The target is Hypoxic response protein 1, from Verrucomicrobia bacterium ADurb.Bin122.

Target sequence: MNTTIDTLLEFKGHQIYSVPSSTTVVEAVREMNKHNIGSVLVMDSGRLVGLFSARDVLRKVIAEEYDPRTTAVSQVMKVQYPVLTPAMTSDEAMRIFEEQHCRHLPVIHDGLVVGVISIGDLSRWCATADRAEAESLRNYITASLSS

Starting minibinder: MKELAIDLSNLDVDDDPFIVKPEQYGKTSDTAQYILHFFNKNGKLLMKVYLQKDLKTGKFKKAYVSMKGGKGMKAELDVDRNILYVYYSEKDLQ

This is the structural model for those sequences.
């Protein structure tokens, strides 16, 4: 059940989606829609500089009456957020997701983005690991009863 | 200690002594992100190397090396030559 984020990335894949900080809100939303995702990384010159999500559109862009056609994501993105590391455990990551009420977090080592993990990725891993553990226990019990 | 030099310009890597599987996992207007998986001949994952390519120059910068079973292995990026050097011993291949 508990594993490293490094192993979880091998299970779910490493794909990331990102936009430059100068990207307008409307262009960033189009990128999210193209890939059917609720957030994008904001990266300049290969460096992660922020996170931008559909929640930011609602709470900052629409609610504060910014023009999404002319507003850059850099003006409305999150610049303070937790990050995951490859050595972190899935249990540690789950606690961060729960405490911070976030759905996607970047995995970073030494300034290099190596992937993105979602709460759904963790849930699928836990469900898969729990099913495998239950089947192992069931097989052990069955083998013991047939002796 | 043996050395394998991988020319990153083509990412065209021979399957000797490792099976190397490259993958692009991200791209922006000015950078692309790659991972190289290194396997022994039995399919055991030995090492992963994460790389970032500068699309303006075509050269790789920044490398993060993650070891799985190849404890004595090392990898170093020569940014100027666009070459990844991998150092290993015969026991790493088992």
């Amino acid at each position: 059940m508990n594993t490293t984020i490094d192993t979880l990335l091998e299970f779910k894949g490493h794909q990331i989606y990102s936009v430059p900080s100068s990207t307008t809100v409307v262009e960033a939303v189009r990128e999210m829609n193209k890939h059917n995702i609720g957030s994008v990384l904001v990266m300049d010159s290969g460096r992660l500089v922020g996170l931008f999500s559909a929640r930011d559109v609602l709470r900052k862009v629409i609610a504060e009456e910014y023009d999404p056609r002319t507003t850059a994501v850099s003006q409305v993105m999150k610049v303070q957020y937790p990050v995951l590391t490859p050595a972190m455990t899935s249990d540690e990551a789950m606690r961060i997701f729960e405490e911070q009420h976030c759905r996607h977090l970047p995995v970073i080592h030494d300034g290099l983005v190596v992937g993105v993990i979602s709460i759904g990725d963790l849930s699928r891993w836990c469900a898969t690991a729990d099913r495998a553990e239950a089947e192992s226990l069931r097989n052990y019990i069955t083998a013991s009863l047939s002796s | 200690m043996k050395e394998l030099a991988i020319d990153l310009s083509n990412l065209d890597v021979d399957d000797d002594p490792f099976i190397v599987k490259p993958e692009q996992y991200g791209k922006t207007s000015d950078t692309a992100q790659y991972i190289l998986h290194f396997f022994n001949k039995n399919g055991k994952l030995l090492m992963k190397v994460y790389l970032q390519k500068d699309l303006k120059t075509g050269k790789f910068k920044k490398a993060y090396v993650s070891m799985k079973g190849g404890k004595g292995m090392k990898a170093e990026l020569d940014v100027d030559r666009n070459i990844l050097y991998v150092y290993y011993s015969e026991k790493d291949l088992q």

All structures and binding effects here come from computation, not from experiment.

Ile35→Glu + Lys48→Glu + Tyr50→Leu ranks far worse than the starting design, our initial baseline, and has no reliable bound model. In the baseline, binder Lys48 on strand 4 forms salt bridges with the target's helical Asp6 and Glu10, so a glutamate there probably meets repulsion. Binder Ile35 and Tyr50 both lie against target His14, and leucine cannot supply the tyrosine's hydrogen bond to it.

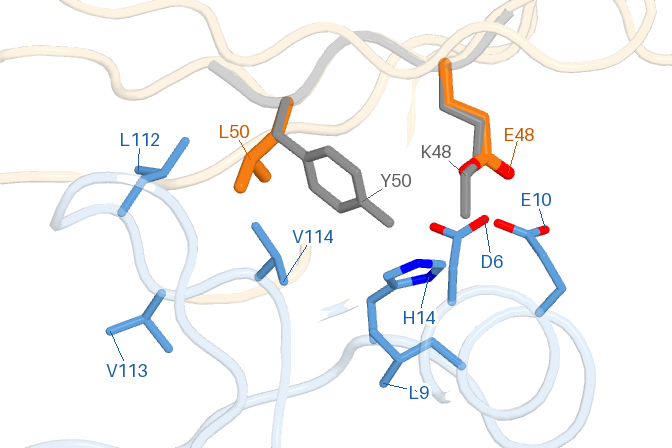
Tyr50→Leu and Lys48→Glu overlaid on the baseline pose near target Asp6, Glu10 and His14, with old side chains gray, new ones orange and target residues blue. Only one of the repeated predictions is pictured each time, with dashes for its possible hydrogen bonds; the text follows the consensus of the predictions, so the two can differ.

With Thr28→Tyr + Ser29→Phe + Lys48→Arg + Tyr50→Phe, predicted affinity is far lower. The binding mode is uncertain, so the cause is too. Arginine keeps the charge at binder position 48, but phenylalanine lacks the Tyr50 hydroxyl, and two bulky rings enter a binder loop that only grazed target Ser18 and Pro20.

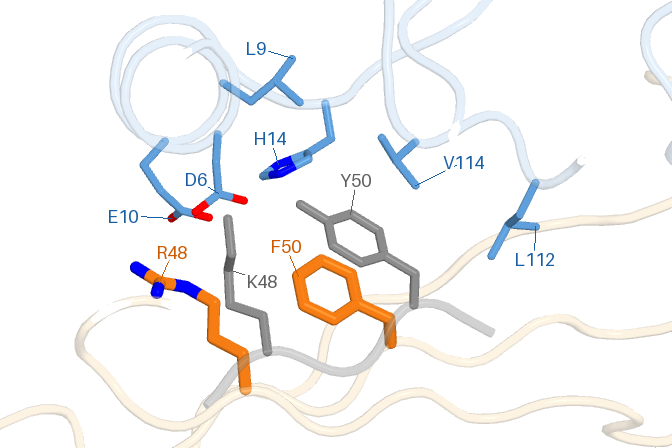
Tyr50→Phe and Lys48→Arg overlaid on the baseline pose, with target Asp6, Glu10 and His14.

The mutant Tyr25→Ser + Leu45→Phe + Lys48→Leu + Lys62→Gln ranks far worse and cannot be placed with confidence. Binder Tyr25, on strand 2, normally rests on target His14, Ile16 and Val114 and hydrogen-bonds to the Val113 backbone, while its main chain bonds to Gln15 and Ile16. Serine is probably too small to cover that surface, and leucine at binder position 48 cannot form salt bridges. The other swaps are peripheral.

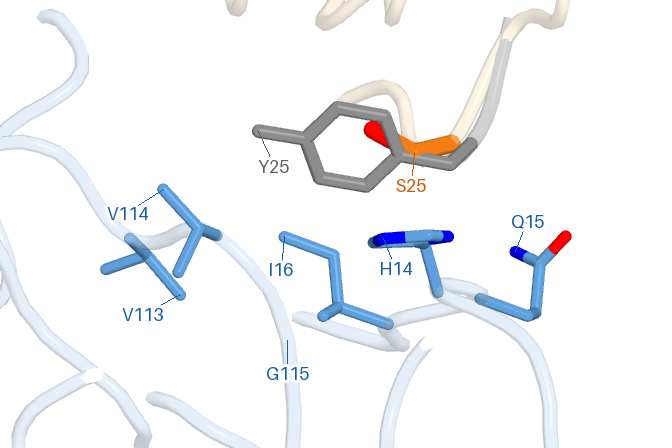
Tyr25→Ser overlaid on the baseline pose, among target His14, Ile16, Val113 and Val114.

Lys27→Leu + Gln33→Arg + Tyr64→Arg has a much lower predicted affinity, with no dependable pose. In the baseline, binder Tyr64 on strand 5 sits against target Pro86, His109 and Val114, and binder Gln33 meets target Ile16. These largely nonpolar surfaces may suit charged arginines poorly, though neither swap is tested alone.

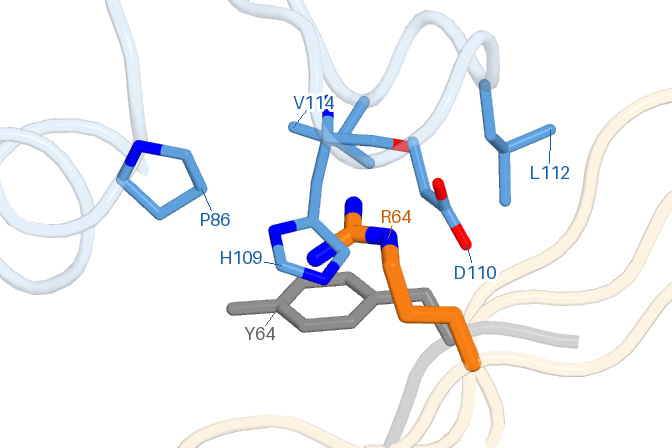
Tyr64→Arg overlaid on the baseline pose, beside target Pro86, His109 and Val114.

Lys27→Arg + Tyr50→Phe + Gln52→Arg ranks worse. Binder Phe50 still contacts target His14 and Val114, but its hydrogen bond to His14 is gone, and binder Lys48 forms one instead. Binder Arg52 bonds to the backbone of target Gly46 and Gly111 while giving up the glutamine's packing on Leu112. Binder Lys62 gains a salt bridge with target Asp110, and binder His37 loses target Glu10. The new polar contacts apparently do not cover the losses.

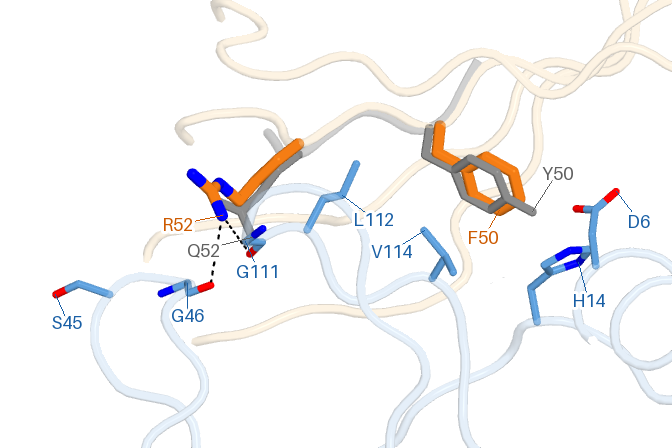
Tyr50→Phe and Gln52→Arg, with target His14, Gly46, Gly111, Leu112 and Val114.

For Ile35→Gln + His37→Asp + Lys68→Asn, predicted affinity falls a long way, and no convincing complex emerges. Binder His37 had hydrogen-bonded to target Glu10, and binder Lys68 had paired with target Asp6. Adding an acid and removing a base beside this acidic helix is a plausible cause, as is the more polar residue facing target His14.

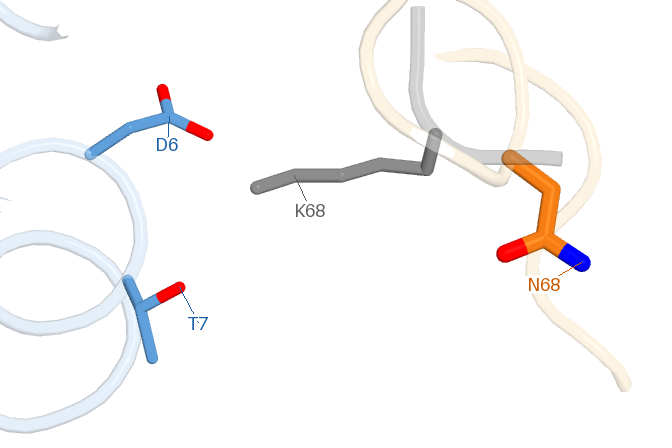
Lys68→Asn overlaid on the baseline pose, next to target Asp6 and Thr7.

Gly26→Trp + Leu45→Val + Tyr50→Phe + Lys61→Ile ranks far worse, without a trustworthy pose. Phenylalanine at binder position 50 has already appeared in a mutant that stays docked, so the missing hydroxyl is unlikely to be the whole explanation. Binder Gly26 lies just beside target Gln15 and Ile16, where tryptophan may not fit.

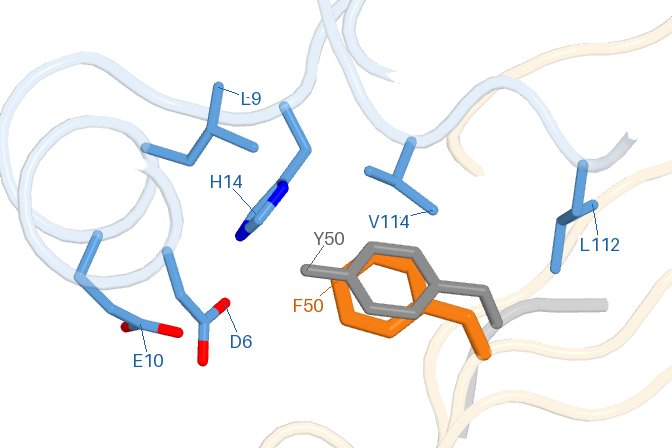
Tyr50→Phe, with target Glu10, His14, Leu112 and Val114.

Ile35→Leu + Tyr50→His + Ser66→Ala leaves predicted affinity about the same, and the baseline stands. Binder Leu35 contacts target His14 as isoleucine did. Binder His50 keeps a ring against target His14 and Val114, and although its hydrogen bond to His14 is lost, binder Lys48 picks one up. The tyrosine's bond therefore seems dispensable in this combination.

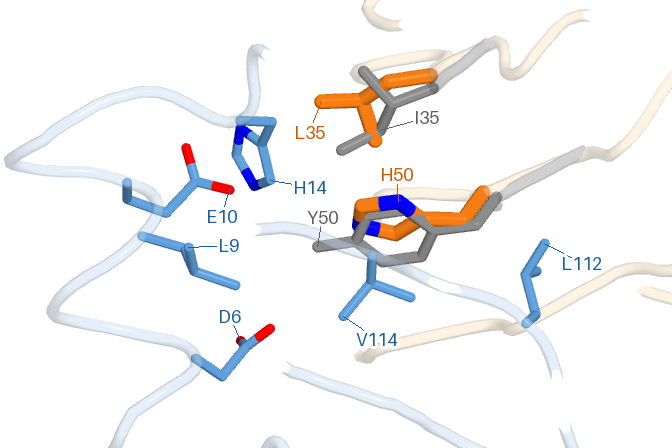
Tyr50→His and Ile35→Leu, with target His14, Leu112 and Val114.

Lys27→Leu + Lys48→His + Lys62→Glu ranks far worse, and its placement on the target is unresolved. Histidine is shorter than lysine and mostly neutral, so it probably cannot keep the salt bridges to target Asp6 and Glu10. The other two swaps strip positive charge from binder positions that only brush target Ser18 and Gly111.

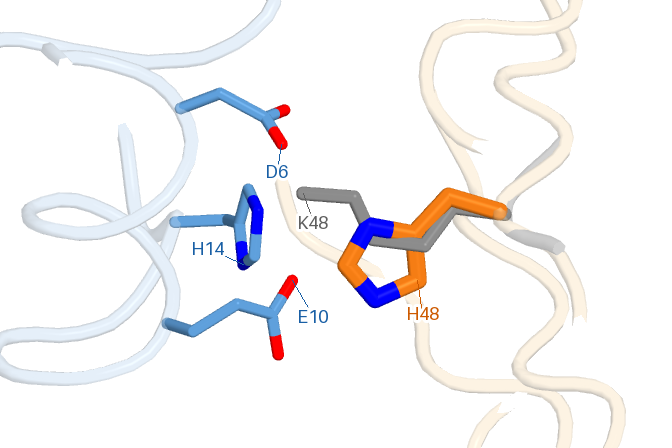
Lys48→His overlaid on the baseline pose, facing target Asp6, Glu10 and His14.

Predicted affinity is higher with Ile35→Leu + Lys62→Arg + Ser66→Ile + Gly69→Asn, which becomes the baseline. On binder strand 5, Arg62 hydrogen-bonds to the backbone of target Gly111 and lies against Leu112, despite the like charge of target Arg47 nearby. Binder Ile66 packs against target Asp6 and Pro86, where serine made little contact, and binder Lys48 gains a bond to target His14. Leu35 keeps the old contact and Asn69 makes no steady one, so fuller coverage by strand 5 is the likeliest explanation.

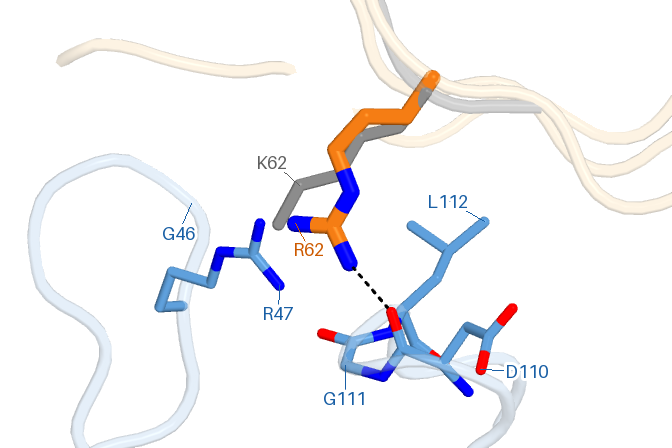
Lys62→Arg, with target Arg47, Gly111 and Leu112.

Pro17→Asn + His37→Arg + Val65→Ala ranks better and is carried forward as the baseline. Binder Arg37, on strand 3, replaces the histidine's hydrogen bond and packing at target Glu10 with a salt bridge, a natural match for an acidic helix. Binder Lys61 also gains a bond to the backbone of target Ser45, while binder Lys48 loses its bond to target His14. The other swapped residues make no lasting target contact, though they could act through the fold.

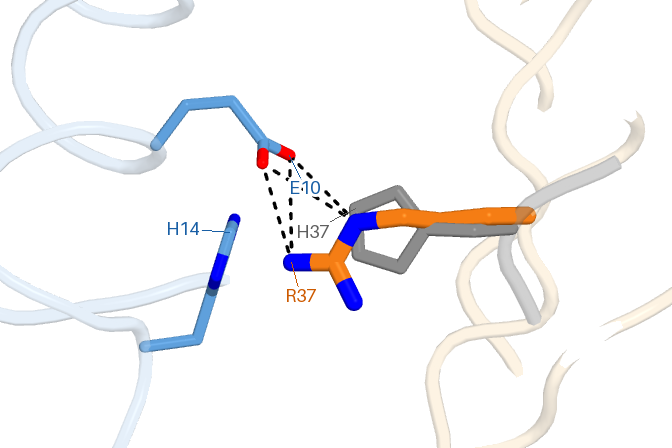
His37→Arg, with target Glu10 and His14.

Gly26→Thr + Lys48→Arg + Arg62→Gly + Ala65→Leu has a lower predicted affinity. Binder Arg48 keeps the salt bridges to target Asp6 and Glu10, binder Thr26 engages target Ile16, and binder Leu65 reaches target Asp6, Pro86 and His109. However, the pose shifts, and glycine at binder position 62 loses the hold on target Gly111. Binder Gln33, Lys61 and Tyr64 also lose their contacts with target Ile16, Ser45 and Pro86, respectively. The new contacts seem to come at the expense of the established fit.

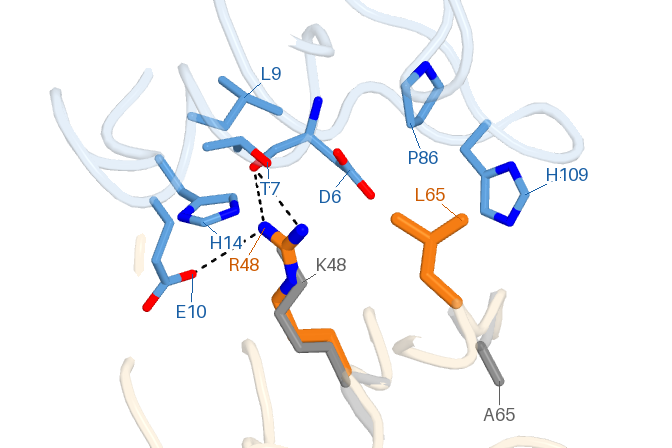
Lys48→Arg and Ala65→Leu, with target Asp6, Glu10, His14, Pro86 and His109.

Gly26→Ala + Leu35→Phe + Lys48→Met ranks far worse and yields no credible bound model. Methionine has roughly lysine's length but no charge to offer target Asp6 and Glu10. Phenylalanine may also crowd target His14, where isoleucine and leucine both fit.

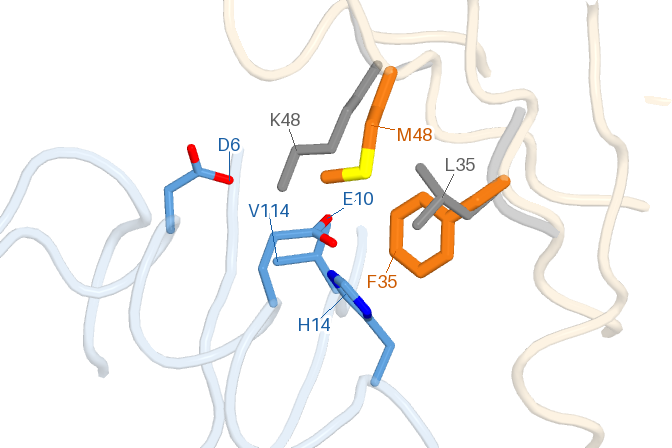
Lys48→Met and Leu35→Phe overlaid on the baseline pose, near target Asp6, Glu10 and His14.

Tyr25→Gln + Thr31→Glu + Ala63→Leu lowers predicted affinity sharply. Binder Gln25 preserves the main-chain bonds to target Gln15 and Ile16 and finds backbone partners in His14 and Val114, but loses the tyrosine's packing on Val114 and its bond to Val113. Binder Glu31 lies against target Ser45 and Gly46, while binder Asp30 and Lys61 both lose their bonds to Ser45. Either the missing ring or the disturbed loop contacts could be responsible.

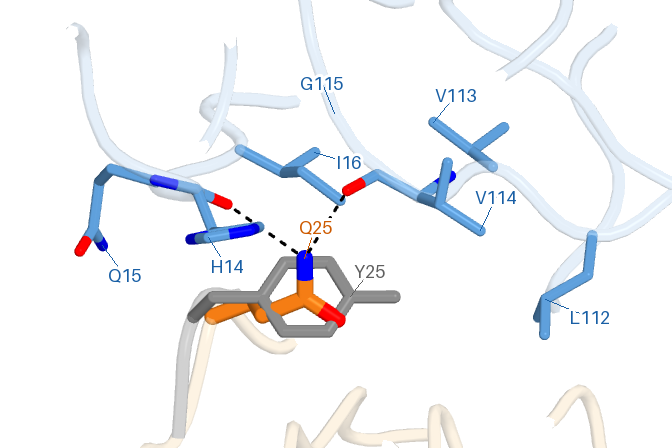
Tyr25→Gln, with target His14, Gln15, Ile16, Val113 and Val114.

Tyr25→Trp + Thr31→Ala + Tyr50→Val ranks far worse, with no well-defined pose. Both binder tyrosines that cover target His14 and Val114 change at once. Tryptophan is larger and lacks the hydroxyl, while valine offers no ring and much less reach. Alanine also trims the binder side chain that met target Gly46.

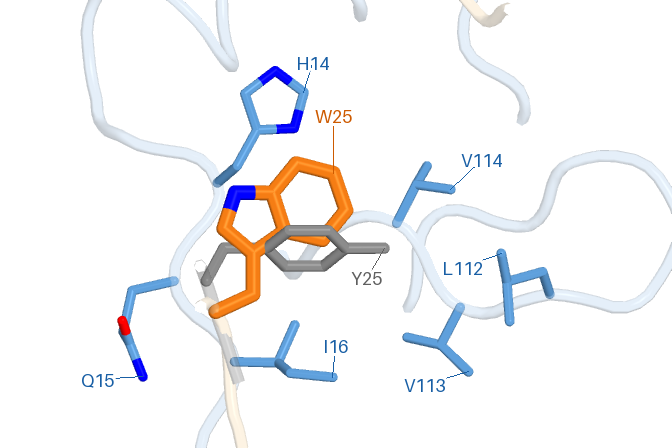
Tyr25→Trp overlaid on the baseline pose, among target His14, Ile16, Val113 and Val114.

Asp12→Lys + Pro22→Val + Gln24→Glu + Lys61→Arg ranks about level with the baseline and is not kept. Binder Arg61 makes the same hydrogen bond to the backbone of target Ser45 as lysine did. Binder Glu24 only skims target Gln15, and the other two positions have no stable target contact, consistent with the unchanged ranking.

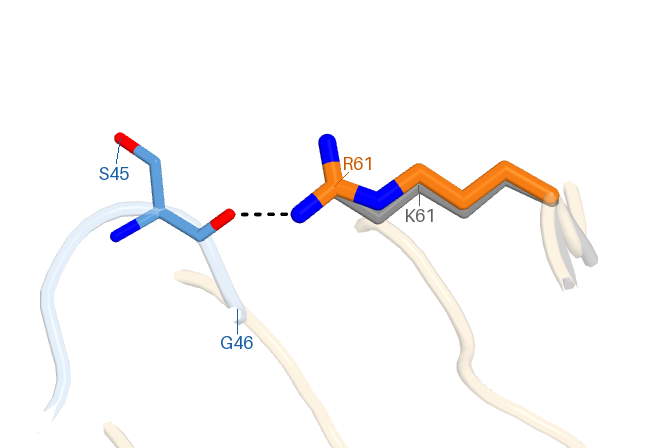
Lys61→Arg, beside target Ser45 and Gly46.

With Gln24→Glu + Tyr34→Ile + Met67→Lys, predicted affinity is higher, and the swaps are kept. Binder Lys67 comes just within reach of target Asp6, and the backbone of binder Gly70 gains a hydrogen bond to that residue. Meanwhile binder Asp30, Gln52 and Arg62 lose contacts with target Ser45, Leu112 and Gly111, respectively. None of the swapped side chains makes substantial target contact, so the contacts do not clearly explain the gain.

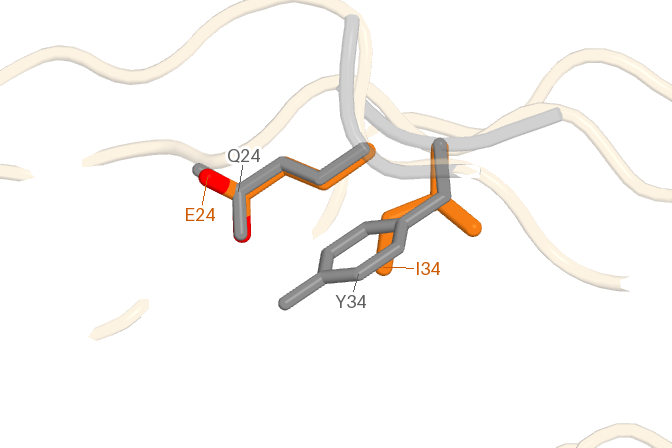
Gln24→Glu and Tyr34→Ile, with no target residue close enough to be drawn.

This mutant is the best design overall. It ranks far better than the start, and its interface is predicted with confidence. It carries Pro17→Asn + Gln24→Glu + Tyr34→Ile + Ile35→Leu + His37→Arg + Lys62→Arg + Val65→Ala + Ser66→Ile + Met67→Lys + Gly69→Asn.

Final sequence: MKELAIDLSNLDVDDDNFIVKPEEYGKTSDTAQILLRFFNKNGKLLMKVYLQKDLKTGKFKRAYAIKKNGKGMKAELDVDRNILYVYYSEKDLQ

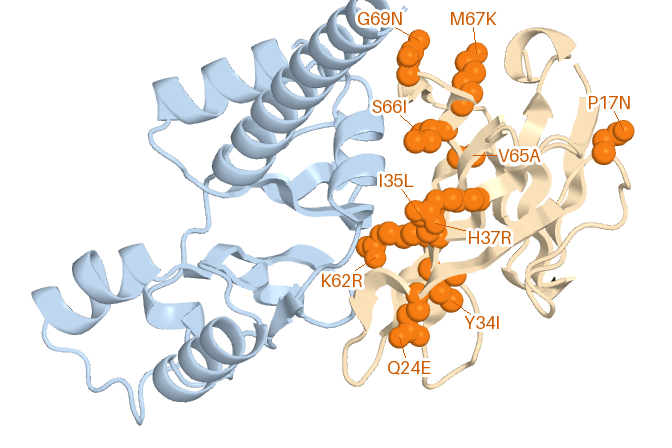
The whole final complex, with the target pale blue, the binder pale orange and the side chains that differ from the start as orange spheres.

The predictions favor a binder that covers the target's His14, Ile16 and Val114 with rings and aliphatic side chains. Binder Tyr25 combines this packing with backbone hydrogen bonds, and every mutant replacing it ranks far worse. Binder position 50 does best with tyrosine or, in one combination, histidine, and position 35 suits leucine or isoleucine. Tyr64 extends the coverage to target Pro86 and His109.

At the target's acidic Asp6 and Glu10, the predictions favor positive charge from binder Lys48 and Arg37, with Ile66 and the Gly70 backbone also meeting Asp6. Along the target's Ser45 and Gly46 loop, they favor hydrogen-bond donors to the backbone: glutamine at binder position 52 and lysine or arginine at 61. Binder Thr31 rests on that loop, and Arg62 on nearby target Leu112.

The predictions disfavor acids facing the acidic helix, any replacement tried for binder Lys48, and the loss of the rings at binder positions 25, 50 and 64. Mutants that add a side chain at binder Gly26 also rank worse. Because every swap comes with others, these preferences are inferences from combinations.